Nanobody variants against a two-component response regulator

The target is a two-component response regulator, or one domain of it: MKILIVDDESLIRELILQIIDELEDMDIETIEACDGVEGLELIKKEKPDIVLLDIMMPKMSGFEICRILQKEPPSWDMKVVMLTAKGQEIDKQTAKELGVKWYITKPFKIDDIIKLLKELTEVH

The starting nanobody, numbered sequentially rather than by an antibody scheme: EVQLVESGGGLVQAGGSLRLFCAASGFTSSIISTAWLRQAPGKRREWVAYINGRGKIEYADSVRDRFTISRDNAKNTVSLQMNSLKPEDTAIYFCAALTYEDRPIDGPDEIFDHWGQGTQVTVSS

In silico complex, binder last:
């Protein structure tokens, strides 16, 4: 299983990497991107199974990446999880247009991230 | 219970070197990362370097190639070697730890749940 983390904040990526390391399903390869352009390039190159995608990033936003992926959908079953801003809710219409099904809302709770990642990685 | 105690701060002339130590006690195998952060007068606290439980190391761009973080697991210490010091490096330096304790985290400044009291580094020109 391959997970791509796209977030411009290195400490947030490190937190997520450490949480992934604690999952009992230990055959997980992780890849990092520090901006949206790199994130999109690595989606195409590495074909990850799961993408954890921050919304607000330099060069290209998470929304822009999702719009591009809708126009040219991946040929494999790729799950996108969006990292939403504090006190902000992605509205239902925008989420439907972007095809986004999973969210982690700030402020982060470690247990919530663990629970979501366990659900997404338990595909047998 | 986790406790972090910094030492090694002081006054040094520009171009000089200083080594900080962070002594940890009560640590369990659930420690995710140890970091150094600093806060200059009138400025926001900023991260400087971190090392995780697997030995991954990252530096802030402003200190890359001048500072070296290292860990001695036998002594439960993390150190920060600071070379080629500049007056801009003047700050209180904090050792901080990220653990697996579940809590709300509202950004990079709130990632660390254990903090030392800090040690002053002053770089004179």
């Amino acid at each position: 299983m391959k997970i791509l983390i796209v977030d411009d904040e290195s400490l947030i990526r490190e937190l997520i990497l450490q949480i992934i390391d604690e999952l009992e399903d230990m055959d997980i390869e992780t890849i990092e991107a520090c901006d949206g352009v790199e994130g999109l390039e690595l989606i195409k190159k590495e074909k990850p199974d799961i993408v954890l995608l921050d919304i607000m990033m330099p060069k290209m936003s998470g929304f822009e990446i999702c719009r591009i992926l809708q126009k040219e959908p991946p040929s494999w079953d790729m799950k996108v999880v969006m990292l939403t801003a504090k006190g902000q809710e992605i509205d239902k219409q925008t989420a439907k247009e972007l095809g986004v099904k999973w969210y982690i809302t700030k402020p982060f709770k470690i247990d919530d991230i663990i629970k979501l990642l366990k659900e997404l990685t338990e595909v047998h | 219970e986790v406790q972090l105690v910094e030492s090694g701060g002081g006054l040094v002339q520009a171009g000089g070197s200083l080594r900080l130590f962070c002594a940890a006690s009560g640590f369990t195998s659930s420690i995710i990362s140890t970091a150094w952060l600093r806060q200059a007068p009138g400025k926001r606290r900023e991260w400087v370097a971190y090392i995780n439980g697997r030995g991954k190391i990252e530096y802030a761009d402003s200190v890359r190639d001048r500072f070296t973080i290292s860990r001695d697991n036998a002594k439960n210490t993390v150190s920060l070697q600071m070379n080629s010091l500049k007056p801009e490096d003047t700050a209180i330096y904090f050792c901080a730890a990220l653990t697996y304790e579940d809590r709300p985290i509202d950004g990079p400044d709130e990632i660390f749940d254990h903090w030392g009291q800090g040690t002053q580094v002053t770089v004179s020109s």

All structures and outcomes here are predictions, with no affinity measurements behind them.

The first mutant combines N52T in CDR2 with Y100L in CDR3. Binder Asn52 hydrogen-bonds to target Glu14, and Tyr100 rests against target Glu22. The predicted effect is positive, and this mutant becomes the incumbent, the design that receives further edits. Thr52 lies against target Glu14 without the hydrogen bond, while Leu100 keeps the tyrosine's contact. Leucine may fit this helical surface better, but neither edit can be credited alone.

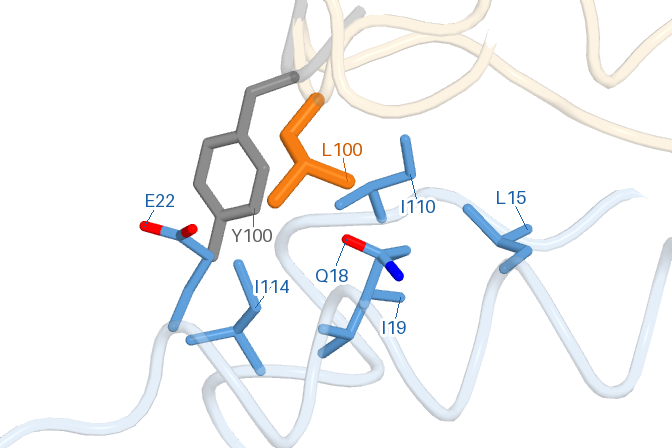
Y100L near target Gln18, Ile19 and Glu22, with the old side chain gray, the new one orange and target residues blue. The close-ups each come from a single predicted structure, whose polar contacts are dashed; the text follows the consensus of the predictions, so the two can differ.

I32R changes a CDR1 isoleucine that touches target Gln18. Computed binding goes up, and the edit is kept. Arg32 retains that contact and adds a salt bridge to target Glu22, the likely source of the gain. Elsewhere, binder Ser33 gains a hydrogen bond to target Glu14, and binder Leu100 and Arg103 settle against target Ile19 and Ile110, respectively.

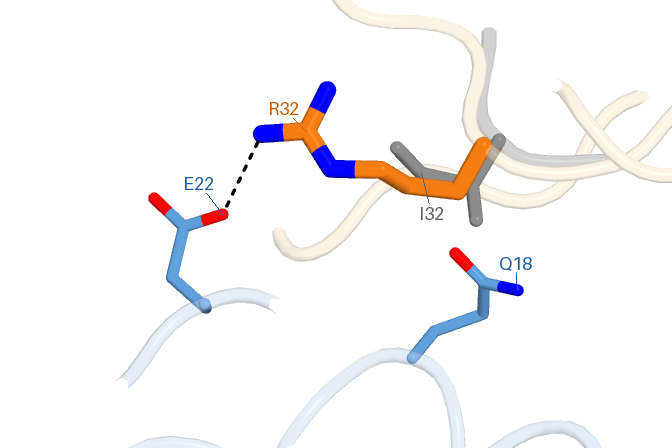
I32R beside target Gln18 and Glu22.

K56R and I105E come together. Lys56 in CDR2 forms salt bridges with target Glu14 and Glu32. Ile105 in CDR3 contacts target Leu15 and Ile110 and shares a backbone hydrogen bond with target Phe108. The mutant is far inferior by the score, and no reliable bound arrangement emerges. A carboxylate forced into a hydrophobic patch is the probable cause, though the edits are not separated.

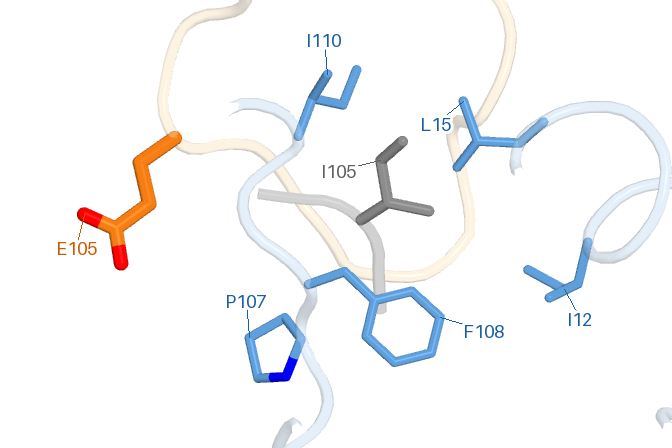
I105E laid onto the incumbent's pose, among target Leu15, Phe108 and Ile110.

R32M and D102S remove two charges. Arg32 pairs with target Glu22, while Asp102 in CDR3 pairs with target Lys109 and hydrogen-bonds to the backbone of target Ile110 and Asp111. The modelled interface deteriorates sharply. Met32 touches target Gln18 and Glu22, and Ser102 hydrogen-bonds to target Asp111. Both salt bridges are gone, which probably outweighs any relief of repulsion between the two aspartates.

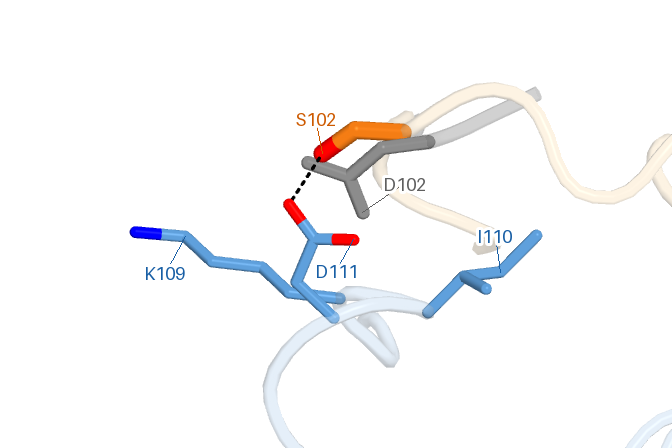
D102S with target Lys109, Ile110 and Asp111.

D102E and R103G alter that same binder aspartate and its neighbor Arg103, which leans on target Ile110. The predicted effect is strongly negative, and the nanobody cannot be placed with confidence. Glutamate may be too long for the hydrogen bonds to the target backbone, glycine may loosen the loop, or both.

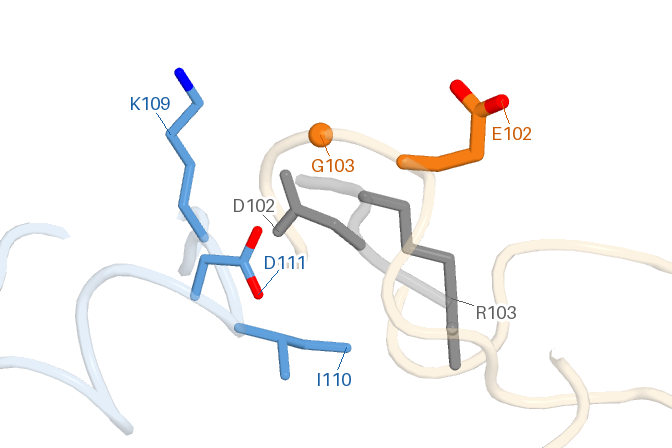
D102E and R103G near target Lys109, Ile110 and Asp111.

R103S changes only the arginine beside target Ile110. Computed binding goes down steeply. Ser103 merely grazes target Phe108, and binder Asp102 loses its salt bridge to target Lys109, suggesting that the arginine helps position this stretch of CDR3.

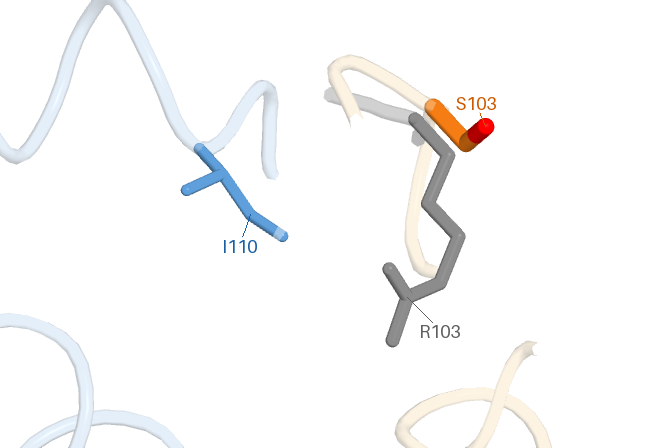
R103S beside target Ile110.

P104T and P108S replace two CDR3 prolines. Pro104 lies against target Pro107, and Pro108 against target Glu9, Leu11 and Ile12. The predicted effect is neutral, so the incumbent stays. Thr104 preserves its predecessor's contact, while Ser108 hydrogen-bonds to target Glu9 and touches Ile12. The loop apparently does not depend on either rigid ring.

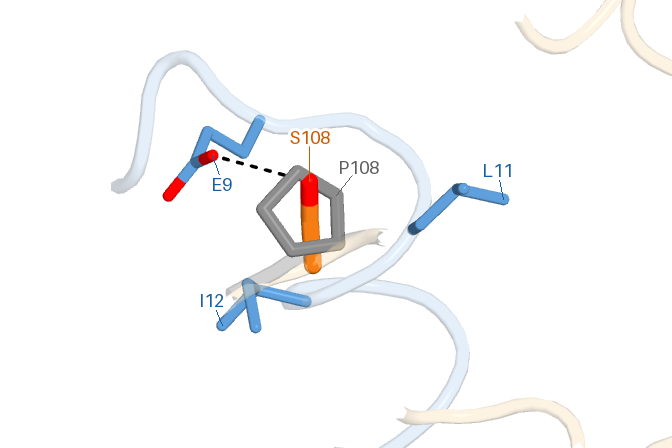
P108S with target Glu9, Leu11 and Ile12.

T52V is paired with R103N. In the incumbent, Thr52 only brushes target Glu14 and Gln18, and Arg103 meets target Ile110. The pair is expected to hurt badly. Val52 contacts target Gln18, and Asn103 scarcely reaches target Phe108. Binder Ser33, Arg54 and Leu98 lose, respectively, a hydrogen bond to target Glu14, a salt bridge to Asp21 and packing against Leu15. Given R103S, losing the arginine could suffice to explain this.

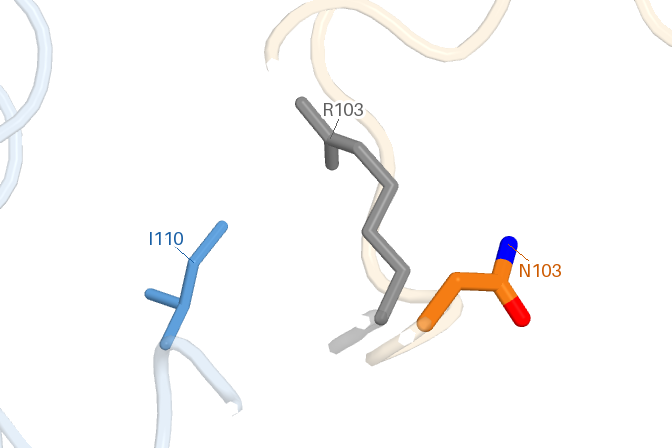
R103N next to target Ile110.

P104D and P108A return to the binder prolines that cover target Pro107 and the patch around target Leu11. Computed binding is essentially unchanged, and neither edit is kept. Ala108 still touches target Leu11. Asp104 forms a salt bridge with target Lys109 as binder Asp102 loses its own, so one charge pair seems to replace another.

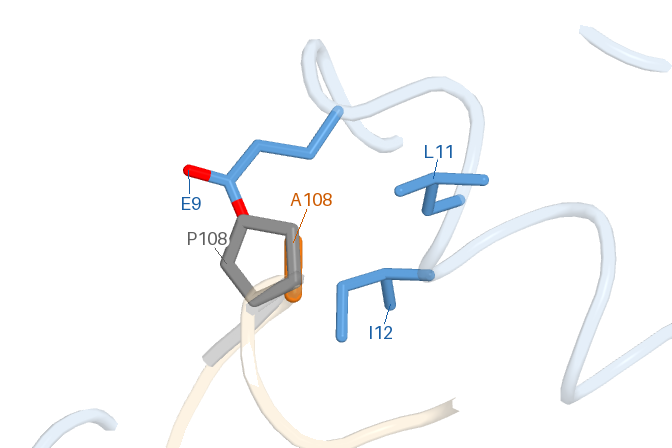
P108A near target Glu9, Leu11 and Ile12.

Y50E replaces a CDR2 tyrosine lying across target Leu11 and Glu14. The mutant is inferior by the score. Glu50 loses that packing and sits near target Glu14, which probably repels it. The hydrogen bond from binder Ser33 also disappears.

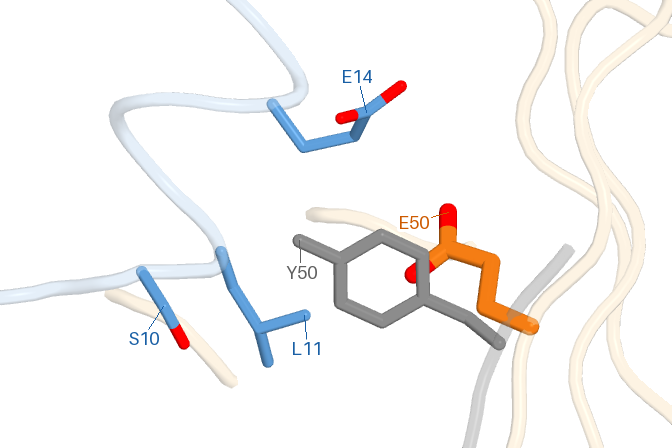
Y50E with target Ser10, Leu11 and Glu14.

R103E reverses the charge of the residue touching target Ile110. The predicted effect is large and negative, with no dependable pose to inspect. Repulsion from nearby acids may contribute, but neutral serine also fares poorly, so the shared cause is more likely the missing arginine.

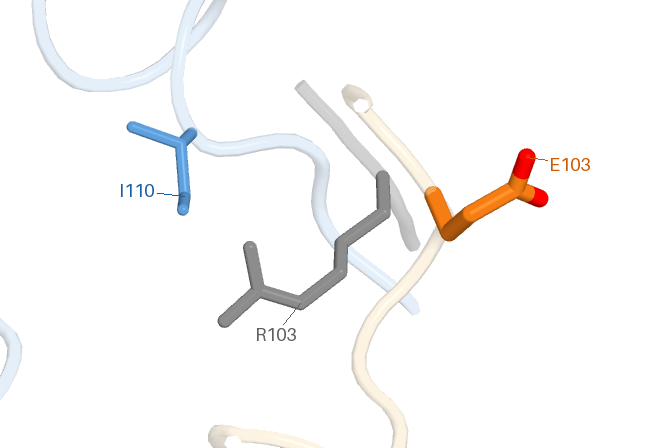
R103E alongside target Ile110.

L98V shortens a CDR3 side chain that rests on target Leu15 and Gln18. The modelled interface deteriorates. Val98 hardly reaches either residue, and binder Ser33 loses its hydrogen bond to target Glu14. Leucine's extra length appears necessary to meet the helix.

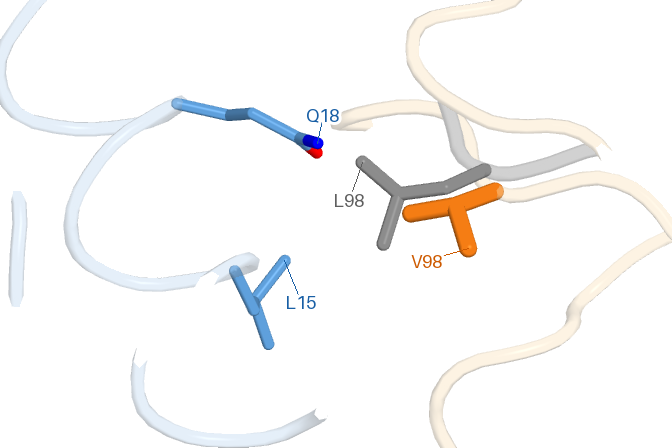
L98V facing target Leu15 and Gln18.

D106S and P108D move an acid along CDR3. Asp106 touches target Pro107, and Pro108 covers target Glu9, Leu11 and Ile12. The mutant is about level by the score and is not carried forward. Ser106 skims target Lys106 and Pro107, while Asp108 contacts target Leu11 and the like-charged Glu9. Both positions seem tolerant, although opposing effects could cancel.

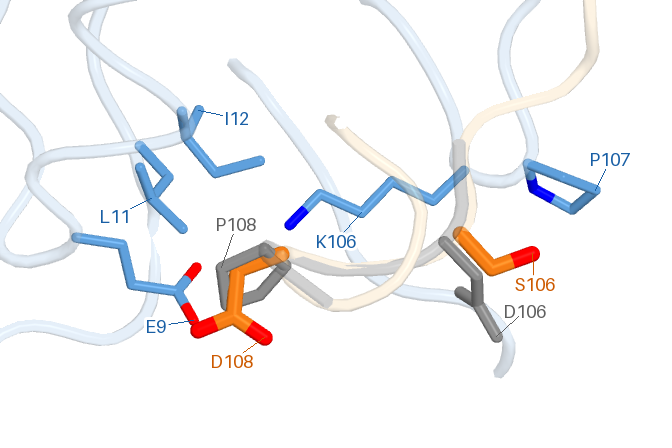
D106S and P108D with target Glu9, Leu11, Lys106 and Pro107.

S33L and D109L introduce two leucines. Ser33 in CDR1 hydrogen-bonds to target Glu14, whereas Asp109 in CDR3 has no lasting target contact. The modelled interface improves, and both edits enter the incumbent. Leu33 packs against target Glu14, which also gains a hydrogen bond from binder Tyr50 and packing from binder Lys56. Leu109 only grazes target Leu11. A closer fit around the glutamate may explain the gain, but each edit's share is unknown.

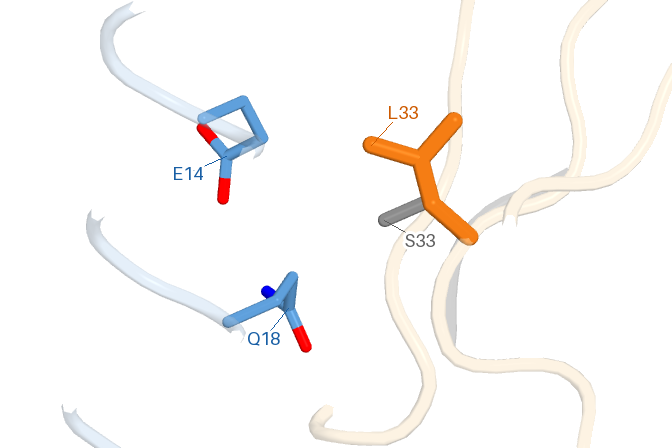
S33L beside target Glu14 and Gln18.

I105W and I111M change two CDR3 isoleucines. Ile105 sits against target Leu15, Phe108 and Ile110, and Ile111 against target Leu11 and Leu15. Computed binding goes down. Both replacements keep those partners, but CDR2 contacts shift: Tyr50 hydrogen-bonds to the backbone of target Ser10 instead of to Glu14, and binder Arg54 and Lys56 lose packing against target Asp21 and Glu14. The bulky tryptophan may displace the nanobody, though methionine could contribute.

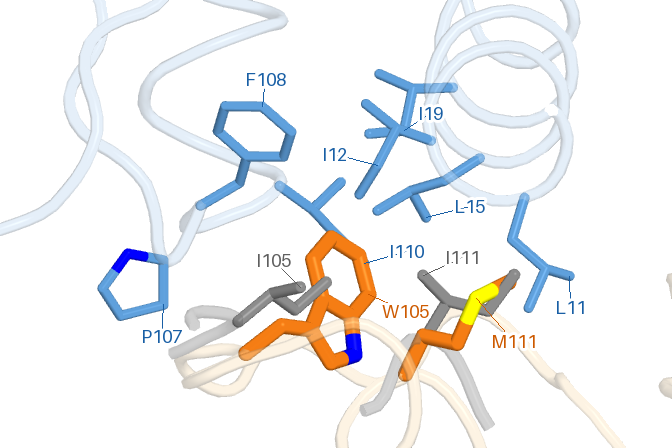
I105W and I111M among target Leu11, Leu15, Phe108 and Ile110.

Y50R comes with L100F. Tyr50 touches target Leu11 and hydrogen-bonds to Glu14, while Leu100 contacts target Gln18, Ile19, Glu22 and Ile110. The pair is expected to make little difference, and the incumbent stands. Phe100 keeps the same partners. Arg50 retains the tyrosine's packing, hydrogen-bonds to target Ser10 and forms a salt bridge with target Glu14. Losses nearby may offset this: binder Thr52 shifts from target Glu14 to Gln18, and binder Lys56 gives up packing against target Glu14 and its bridge to Glu32.

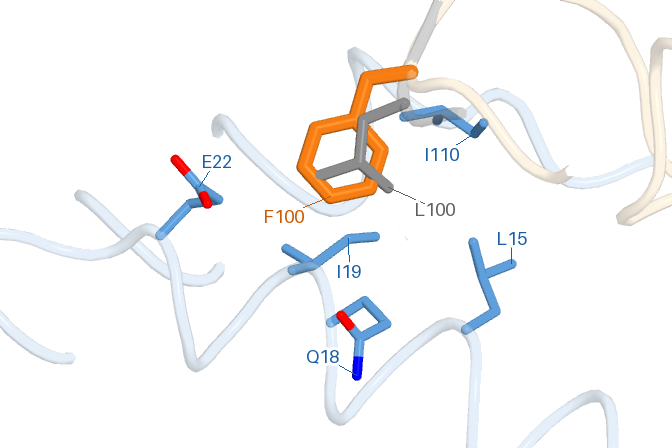
L100F with target Gln18, Ile19, Glu22 and Ile110.

K56R and I105V alter the lysine bridging target Glu14 and Glu32 and the isoleucine on target Leu15, Phe108 and Ile110. Computed binding holds about steady, and neither edit is kept. Arg56 makes both salt bridges. Val105 loses packing against target Phe108 but keeps the backbone hydrogen bond and other contacts, and binder Arg103 gains a backbone hydrogen bond with target Ile110. Conserved chemistry probably explains the tolerance, which also points to I105E as the damaging edit in the earlier K56R mutant.

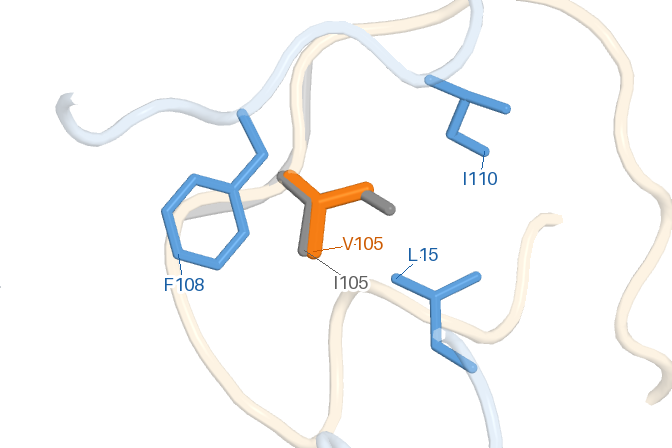
I105V near target Leu15, Phe108 and Ile110.

The best design carries I32R, S33L, N52T, Y100L and D109L, has a confidently modelled interface and is far superior to the start by the score: EVQLVESGGGLVQAGGSLRLFCAASGFTSSIRLTAWLRQAPGKRREWVAYITGRGKIEYADSVRDRFTISRDNAKNTVSLQMNSLKPEDTAIYFCAALTLEDRPIDGPLEIFDHWGQGTQVTVSS

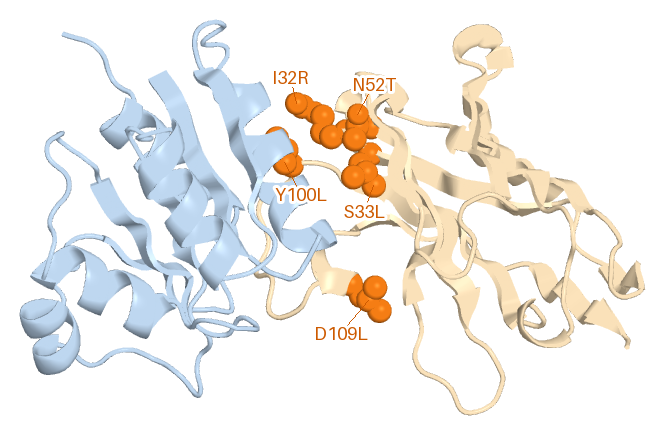
The final complex, with the target pale blue, the binder pale orange and side chains that differ from the start as orange spheres.

The predictions favor a binder that meets the target's acids with positive charges: Arg32 at target Glu22, Arg54 at target Asp21, and lysine or arginine at position 56 by target Glu14 and Glu32. Binder Leu33, Tyr50 and Thr52 pack around target Glu14. The hydrophobic surface calls for well-sized nonpolar side chains, with leucine at binder position 98, leucine or perhaps phenylalanine at 100, and isoleucine or valine at 105, while binder Trp47, Ile111 and Phe112 cover target Leu11.

Binder Asp102 and Arg103 are best kept together near target Lys109 through Asp111, although direct contacts do not fully explain the arginine's importance. Binder positions 104, 106 and 108 appear permissive. The predictions argue against an acid at 50 or 105, a shorter side chain at 98, replacing Arg103 and, less certainly, a bulky ring at 105.